Nanobody design against a RidA family protein from Actinoplanes

This site on the Actinoplanes RidA family protein posed a problem of mixed chemistry. Its largely helical surface set alanines and a few larger nonpolar side chains beside charged ones, so a binder had to cover hydrocarbon without leaving buried polar groups unpaired.

Target sequence: MIEKFNPATVHEPPGYSHVTISSAGRLAHLAGQCPLDLDGKVVGEPGDFDAQTDQVIANCLAVLAAAGAEPGDVVRSVIYVVSSETAVLASVWDRLNASPLAPAFGTASTLLGVAALGFGGQLVEIDLTAALA

Starting nanobody: QVQLQESGGGLVQAGGSLRLSCKASGIILSKNFVTWYRQAPGKERELVALITPTGITITVDSVKGRFTISRDNVQNTVYLEMNNLKPEDTAVYYCNAVPTSTGDDYWGQGTQVTVSS

Structure prediction before any mutation:
Amino acid sequence: MIEKFNPATVHEPPGYSHVTISSAGRLAHLAGQCPLDLDGKVVGEPGDFDAQTDQVIANCLAVLAAAGAEPGDVVRSVIYVVSSETAVLASVWDRLNASPLAPAFGTASTLLGVAALGFGGQLVEIDLTAALA
Amino acid sequence: QVQLQESGGGLVQAGGSLRLSCKASGIILSKNFVTWYRQAPGKERELVALITPTGITITVDSVKGRFTISRDNVQNTVYLEMNNLKPEDTAVYYCNAVPTSTGDDYWGQGTQVTVSS
């Protein structure tokens, strides 16, 4: 059972939840999903946020499915974007919320800009935790 | 206004092949995340394959190497080519599109795939 709520004493969040509570059960802790194809190569041309976001979405969906979870089972998400510009962060957020992964971001979520990620040319990474039955 | 129409389902013997089509009107599939889901009797709907606006594709482990998703932008159609079909692939297959501007899902009516042994 996954409970999501927003206390009335805190601002209304734009699409995420302030709190997600999972009851007893198992948790799937995903490694940060990177925009790598099956050959371990960062996808797209340098600076291609859209291709990299798409690949991270695809990788998250595949790993969730392999763990026996779906996006609605996610209880916590962290989104890392290589940028200091909030417009770029918003664009990545909007693309995530227009994808089949979108239910993962209606949970307790963090969106932040970072100076760099671990692979050369990497622009996006997503860290998910899902509650299993 | 938006319509997704699946076709290409049917009865096939194990080891056989089918190609499903999802033709859209009122929406441009190449600008959307397009997903094939399937639902077997008594089970929840599950993701099978995805194609993204930038052309990245994924299939789940249970169908990897057997199913291929592709897109024809001129026909505004997404395909699921299904090879080496197994009885466990028996399900209703649904096409889903998520518009980048609204986040609301669009679903087709589904097409039945039945794989006999």

Structures and outcomes were computed rather than measured, with each mutation judged by how a model scored the predicted interface.

At the start, binder F33 in CDR1 lay against target D54, I57, R95, A98, S99 and P100. In CDR2, T52 and T54 hydrogen-bonded to target D54, while L50, I56 and I58 lined the same helix. Target residues are labelled as such throughout, and all others are the binder's. The parent is the best design so far.

Trial 1. F33M with I58W ranked far lower than the starting design, and no reliable complex was predicted. Methionine removed the ring at the centre of the interface, while tryptophan added bulk over target A58 and A62. Either could have spoiled the fit.

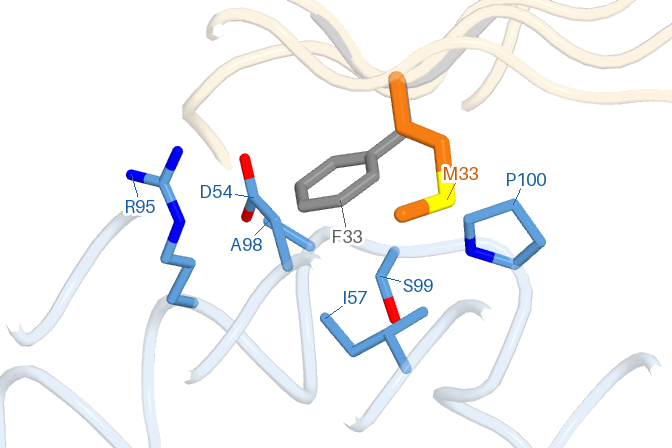
F33M overlaid on the parent's pose near target D54, I57 and R95, with the old side chain gray, the new one orange and target residues blue. The close-ups each come from a single predicted structure, whose polar contacts are dashed; a bond that most other predictions lack is treated as absent in the text.

Trial 2. I56V with D105S ranked higher and became the parent. The shorter valine kept target D54 and Q55 but lost target A51. Framework L47 shifted from target L61 to target P100, and I58 picked up target L61. Position 105 in CDR3 made no lasting contact before or after, so the contacts did not reveal whether repacking or the loss of a negative charge helped.

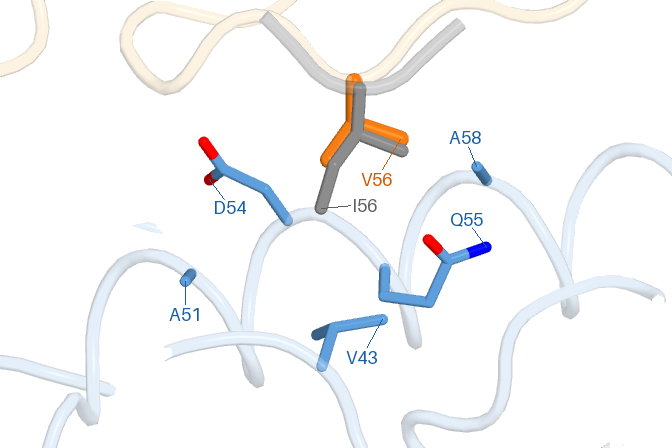
I56V beside target A51, D54 and Q55.

Trial 3. P53Y with T100W gave a far poorer predicted binder, which the model could not place with confidence. P53 in CDR2 had only grazed target D54 and R95, and T100 in CDR3 had rested on that arginine. Two large rings may have crowded it, or CDR2 may have needed proline's rigidity.

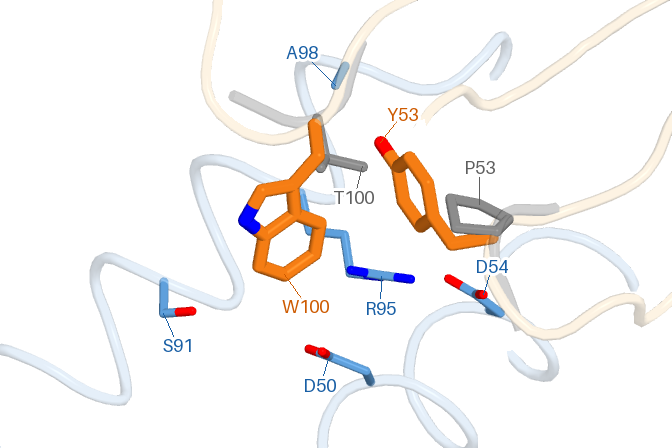
P53Y and T100W overlaid on the parent's pose near target D54 and R95.

Trial 4. With P53T and I58F, computed binding fell steeply and the pose became uncertain. I58 had covered target A58, L61 and A62, where a flat ring might have packed differently. Threonine added little bulk but released proline's restraint on the backbone, another plausible cause.

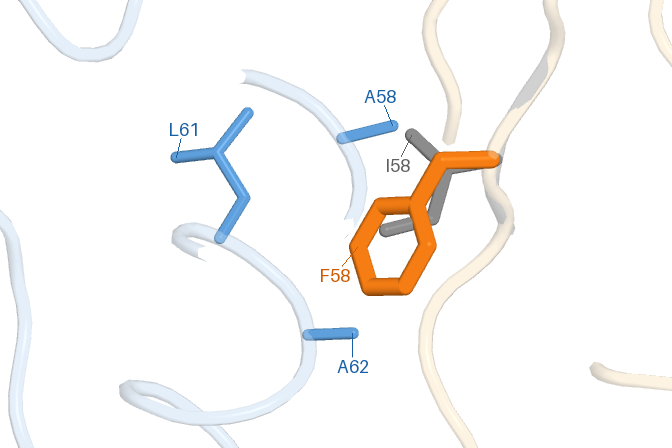
I58F overlaid on the parent's pose at target A58, L61 and A62.

Trial 5. P53E with T100N was far inferior by the score. Glutamate could in principle have paired with target R95, but it also brought negative charge near target D54, and asparagine replaced a threonine that had touched the arginine. No dependable pose emerged to distinguish these effects.

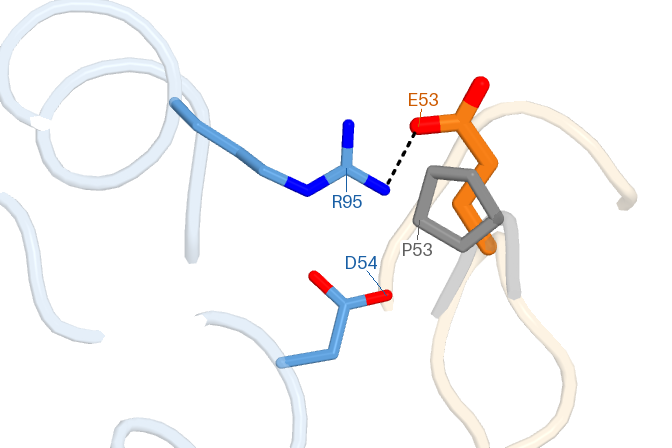
P53E near target D54 and R95.

Trial 6. F33I with V56I was much less likely to bind, by the model, and had no convincing pose. Isoleucine at 56 had been tolerated in the starting design, so suspicion fell on position 33, where a branched chain probably could not reproduce the ring's broad contact.

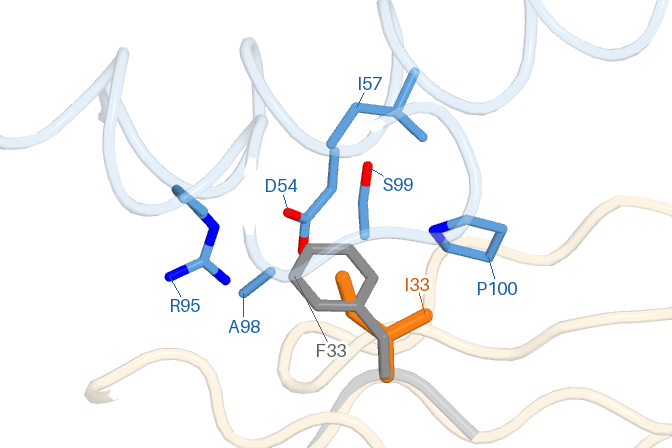
F33I overlaid on the parent's pose among target I57, R95 and P100.

Trial 7. L50F with P53K ranked far lower, leaving the binder's placement unresolved. Phenylalanine may have been too large for the space where L50 met target P100. Lysine offered a charge complementary to target D54, but near the like charge of target R95 and at the cost of the proline.

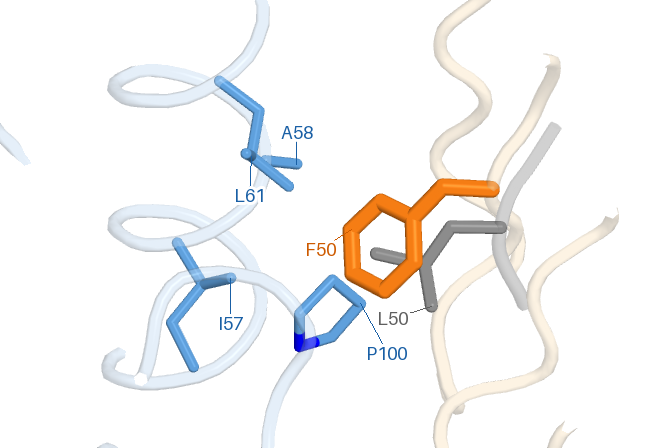
L50F near target I57, A58, L61 and P100.

Trial 8. T52S with P53H sent computed binding sharply down, and no trustworthy complex remained. Serine retained a hydroxyl that could have bonded to target D54, though it lacked threonine's methyl group for packing. Histidine in place of proline was the more drastic change, but neither was tested alone.

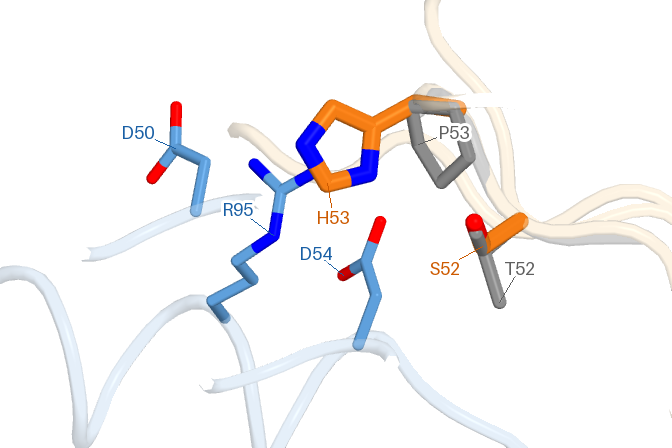
T52S and P53H overlaid on the parent's pose near target D50, D54 and R95.

Trial 9. F33K with T54I made a much poorer predicted binder with no settled pose. Lysine put a flexible, charged chain where the ring had met target I57 and P100. Isoleucine removed the hydroxyl that T54 had offered target D54. Both losses were plausible causes.

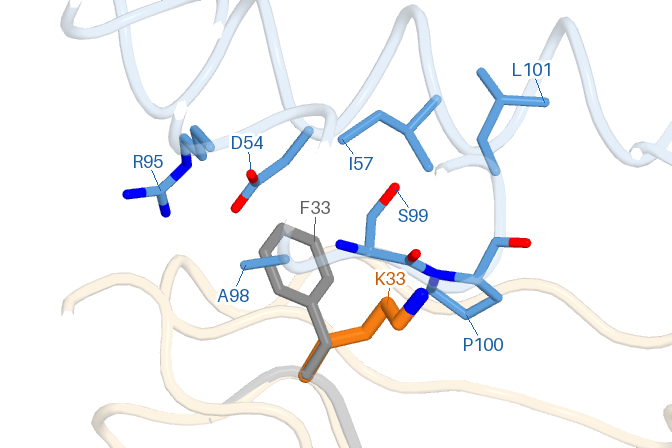
F33K overlaid on the parent's pose among target D54, I57, R95 and P100.

Trial 10. By the score, F33L with V56M was far inferior, and its geometry was unreliable. Both positions stayed nonpolar, suggesting that hydrophobicity alone was insufficient. Leucine lacked the ring's flat face, and methionine was longer and more flexible than the valine against target D54 and Q55.

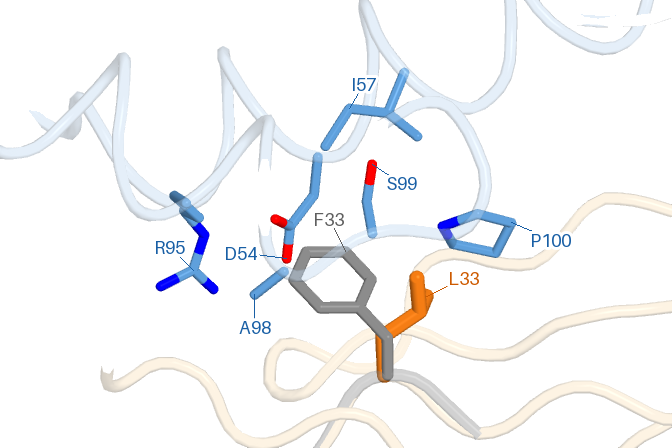
F33L overlaid on the parent's pose near target I57, A98 and P100.

Trial 11. F33Y with V56I raised computed binding, and both were carried forward. Tyrosine preserved most of the ring's packing and added hydrogen bonds to target D54 and R95, whose charged groups suited a hydroxyl. I56 regained target A51. L47 and L50 left target P100 for target L61 and A58 respectively, while I58 lost target L61. The new bonds may have helped, although the mutations were not separated.

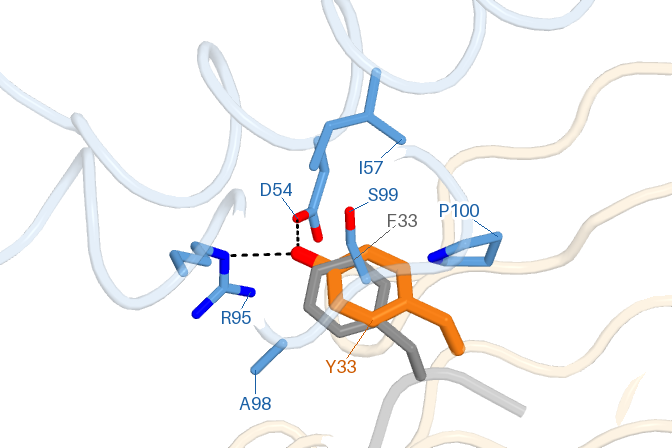
F33Y among target D54, I57, R95 and P100.

Trial 12. Y33N with P53H ranked far below the new parent and yielded no credible pose. Asparagine could form hydrogen bonds, but probably lacked the reach and surface to bridge target D54 and R95 while covering target I57. Losing the proline may have compounded this.

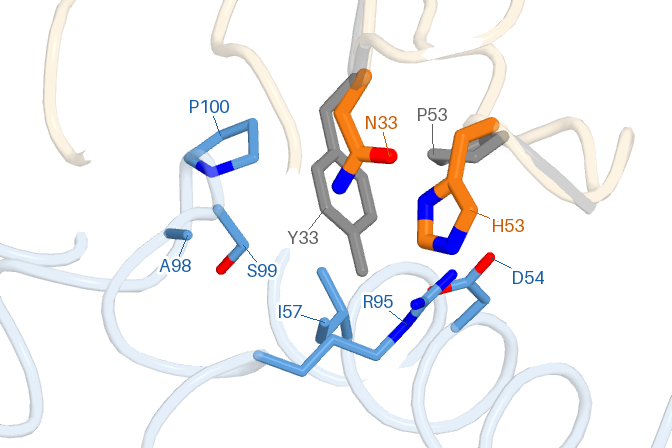
Y33N and P53H overlaid on the parent's pose near target D54, I57 and R95.

Trial 13. T54E with I56M was far less likely to bind, by the model, and adopted a different pose. T54 had touched target D50 and A51 and bonded to target D54, whereas E54 held no stable contact, plausibly because the aspartates repelled it. Position 56 moved from target A51, D54 and Q55 to target P100.

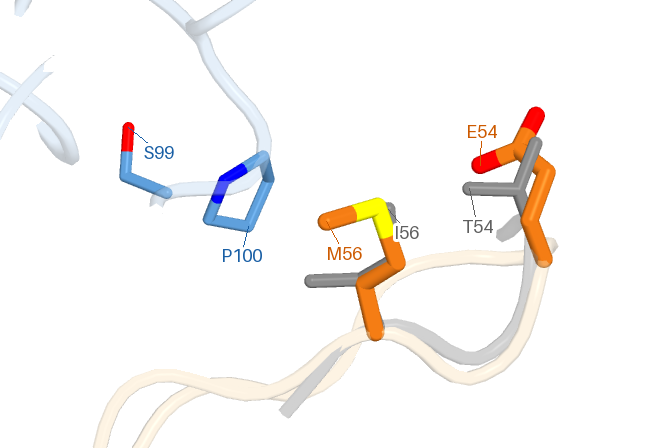
T54E and I56M with target S99 and P100, the parent overlaid on the variant's pose.

Trial 14. After T54Y and P99V, computed binding dropped greatly and the model found no firm placement. Tyrosine's hydroxyl probably lay too far from the backbone to replace threonine's bond to target D54. P99 had only brushed target A98, but it may have shaped CDR3.

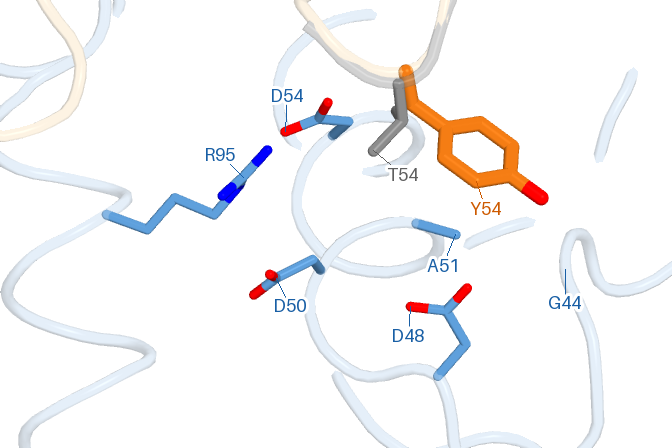
T54Y near target D50, A51 and D54.

Trial 15. Y33F with I58Y was superior by the score and became the parent. F33 gave up the hydrogen bonds to target D54 and R95 but kept its broad packing. Y58 covered target A58 and A62, extended to target L61 and hydrogen-bonded to that residue's backbone. L47 and L50 returned to target P100, T100 met target R95, and I56 lost target A51. The gains around Y58 may have outweighed the lost bonds, though its contribution was not isolated.

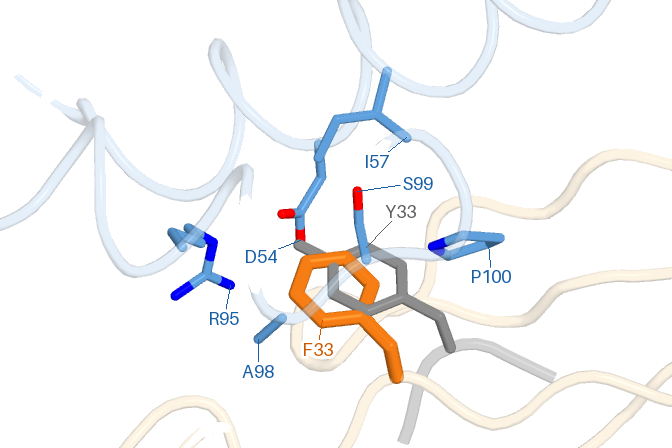
Y33F among target D54, I57, R95 and P100.

Trial 16. T54N with Y58R produced a far poorer predicted binder whose pose was in doubt. Asparagine remained polar but changed the hydrogen-bonding geometry offered to target D54. Arginine replaced a ring with a charged chain over the nonpolar patch of target A58, L61 and A62.

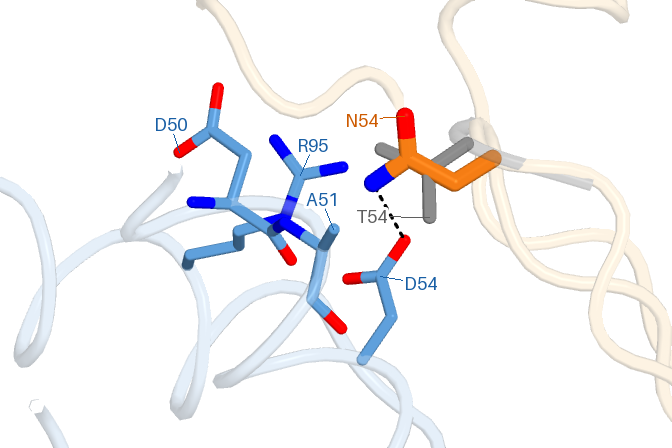
T54N near target D50, A51 and D54.

Trial 17. F33L with L50W ranked far lower, again without a reliable complex. Leucine removed the central aromatic ring, as in trial 10, and tryptophan may have overfilled the space beside target P100.

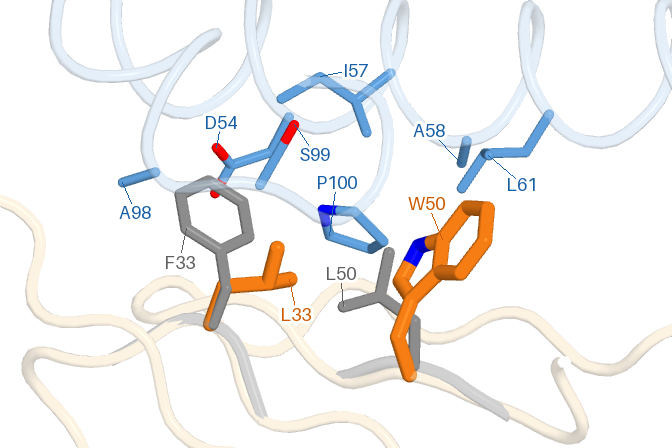
F33L and L50W overlaid on the parent's pose near target I57, L61 and P100.

Trial 18. Y58R with P99A lowered computed binding by a wide margin. R58 still lay against target A58, L61 and A62, but the backbone hydrogen bond was gone. A99 skimmed target A98 as proline had, while T100 moved from target R95 to target A98. The lost bond, a charge on nonpolar surface or a looser CDR3 could each have contributed.

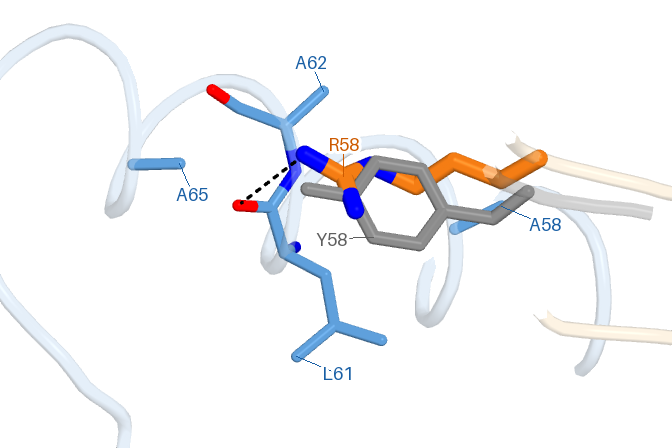
Y58R beside target A58, L61, A62 and A65.

The best design came from trial 15. It ranked far higher than the start, had a confidently predicted interface and differed only by I58Y and D105S, since positions 33 and 56 had reverted.

Final nanobody: QVQLQESGGGLVQAGGSLRLSCKASGIILSKNFVTWYRQAPGKERELVALITPTGITYTVDSVKGRFTISRDNVQNTVYLEMNNLKPEDTAVYYCNAVPTSTGDSYWGQGTQVTVSS

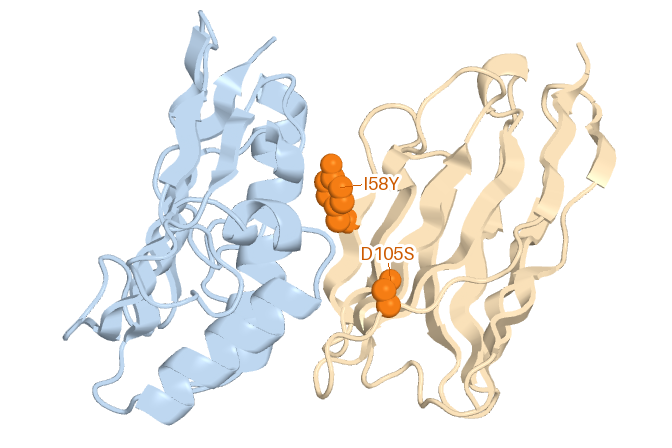
The final complex, with the target pale blue, the binder pale orange and side chains that differ from the start as orange spheres.

The predictions favored an aromatic ring, phenylalanine or tyrosine, at binder position 33 against target I57, R95 and P100. They favored keeping T52 and T54 as small hydrogen-bond donors to target D54, with a compact isoleucine or valine at 56. At 58, the best design used tyrosine to cover the alanine-rich helix face and bond to the backbone of target L61. L47 and L50 supplied nonpolar packing, while V98 and T100 touched target A98 and R95. S105 had no evident interface role.

Every variant that replaced P53 ranked far lower despite its modest contacts, which suggested a role in loop shape. The predictions also disfavored designs with nonaromatic residues at 33, large rings at 50, methionine at 56, arginine at 58 or replacements for T54. Because mutations came in pairs, these preferences were inferred from recurring patterns and remained unproven for any single residue.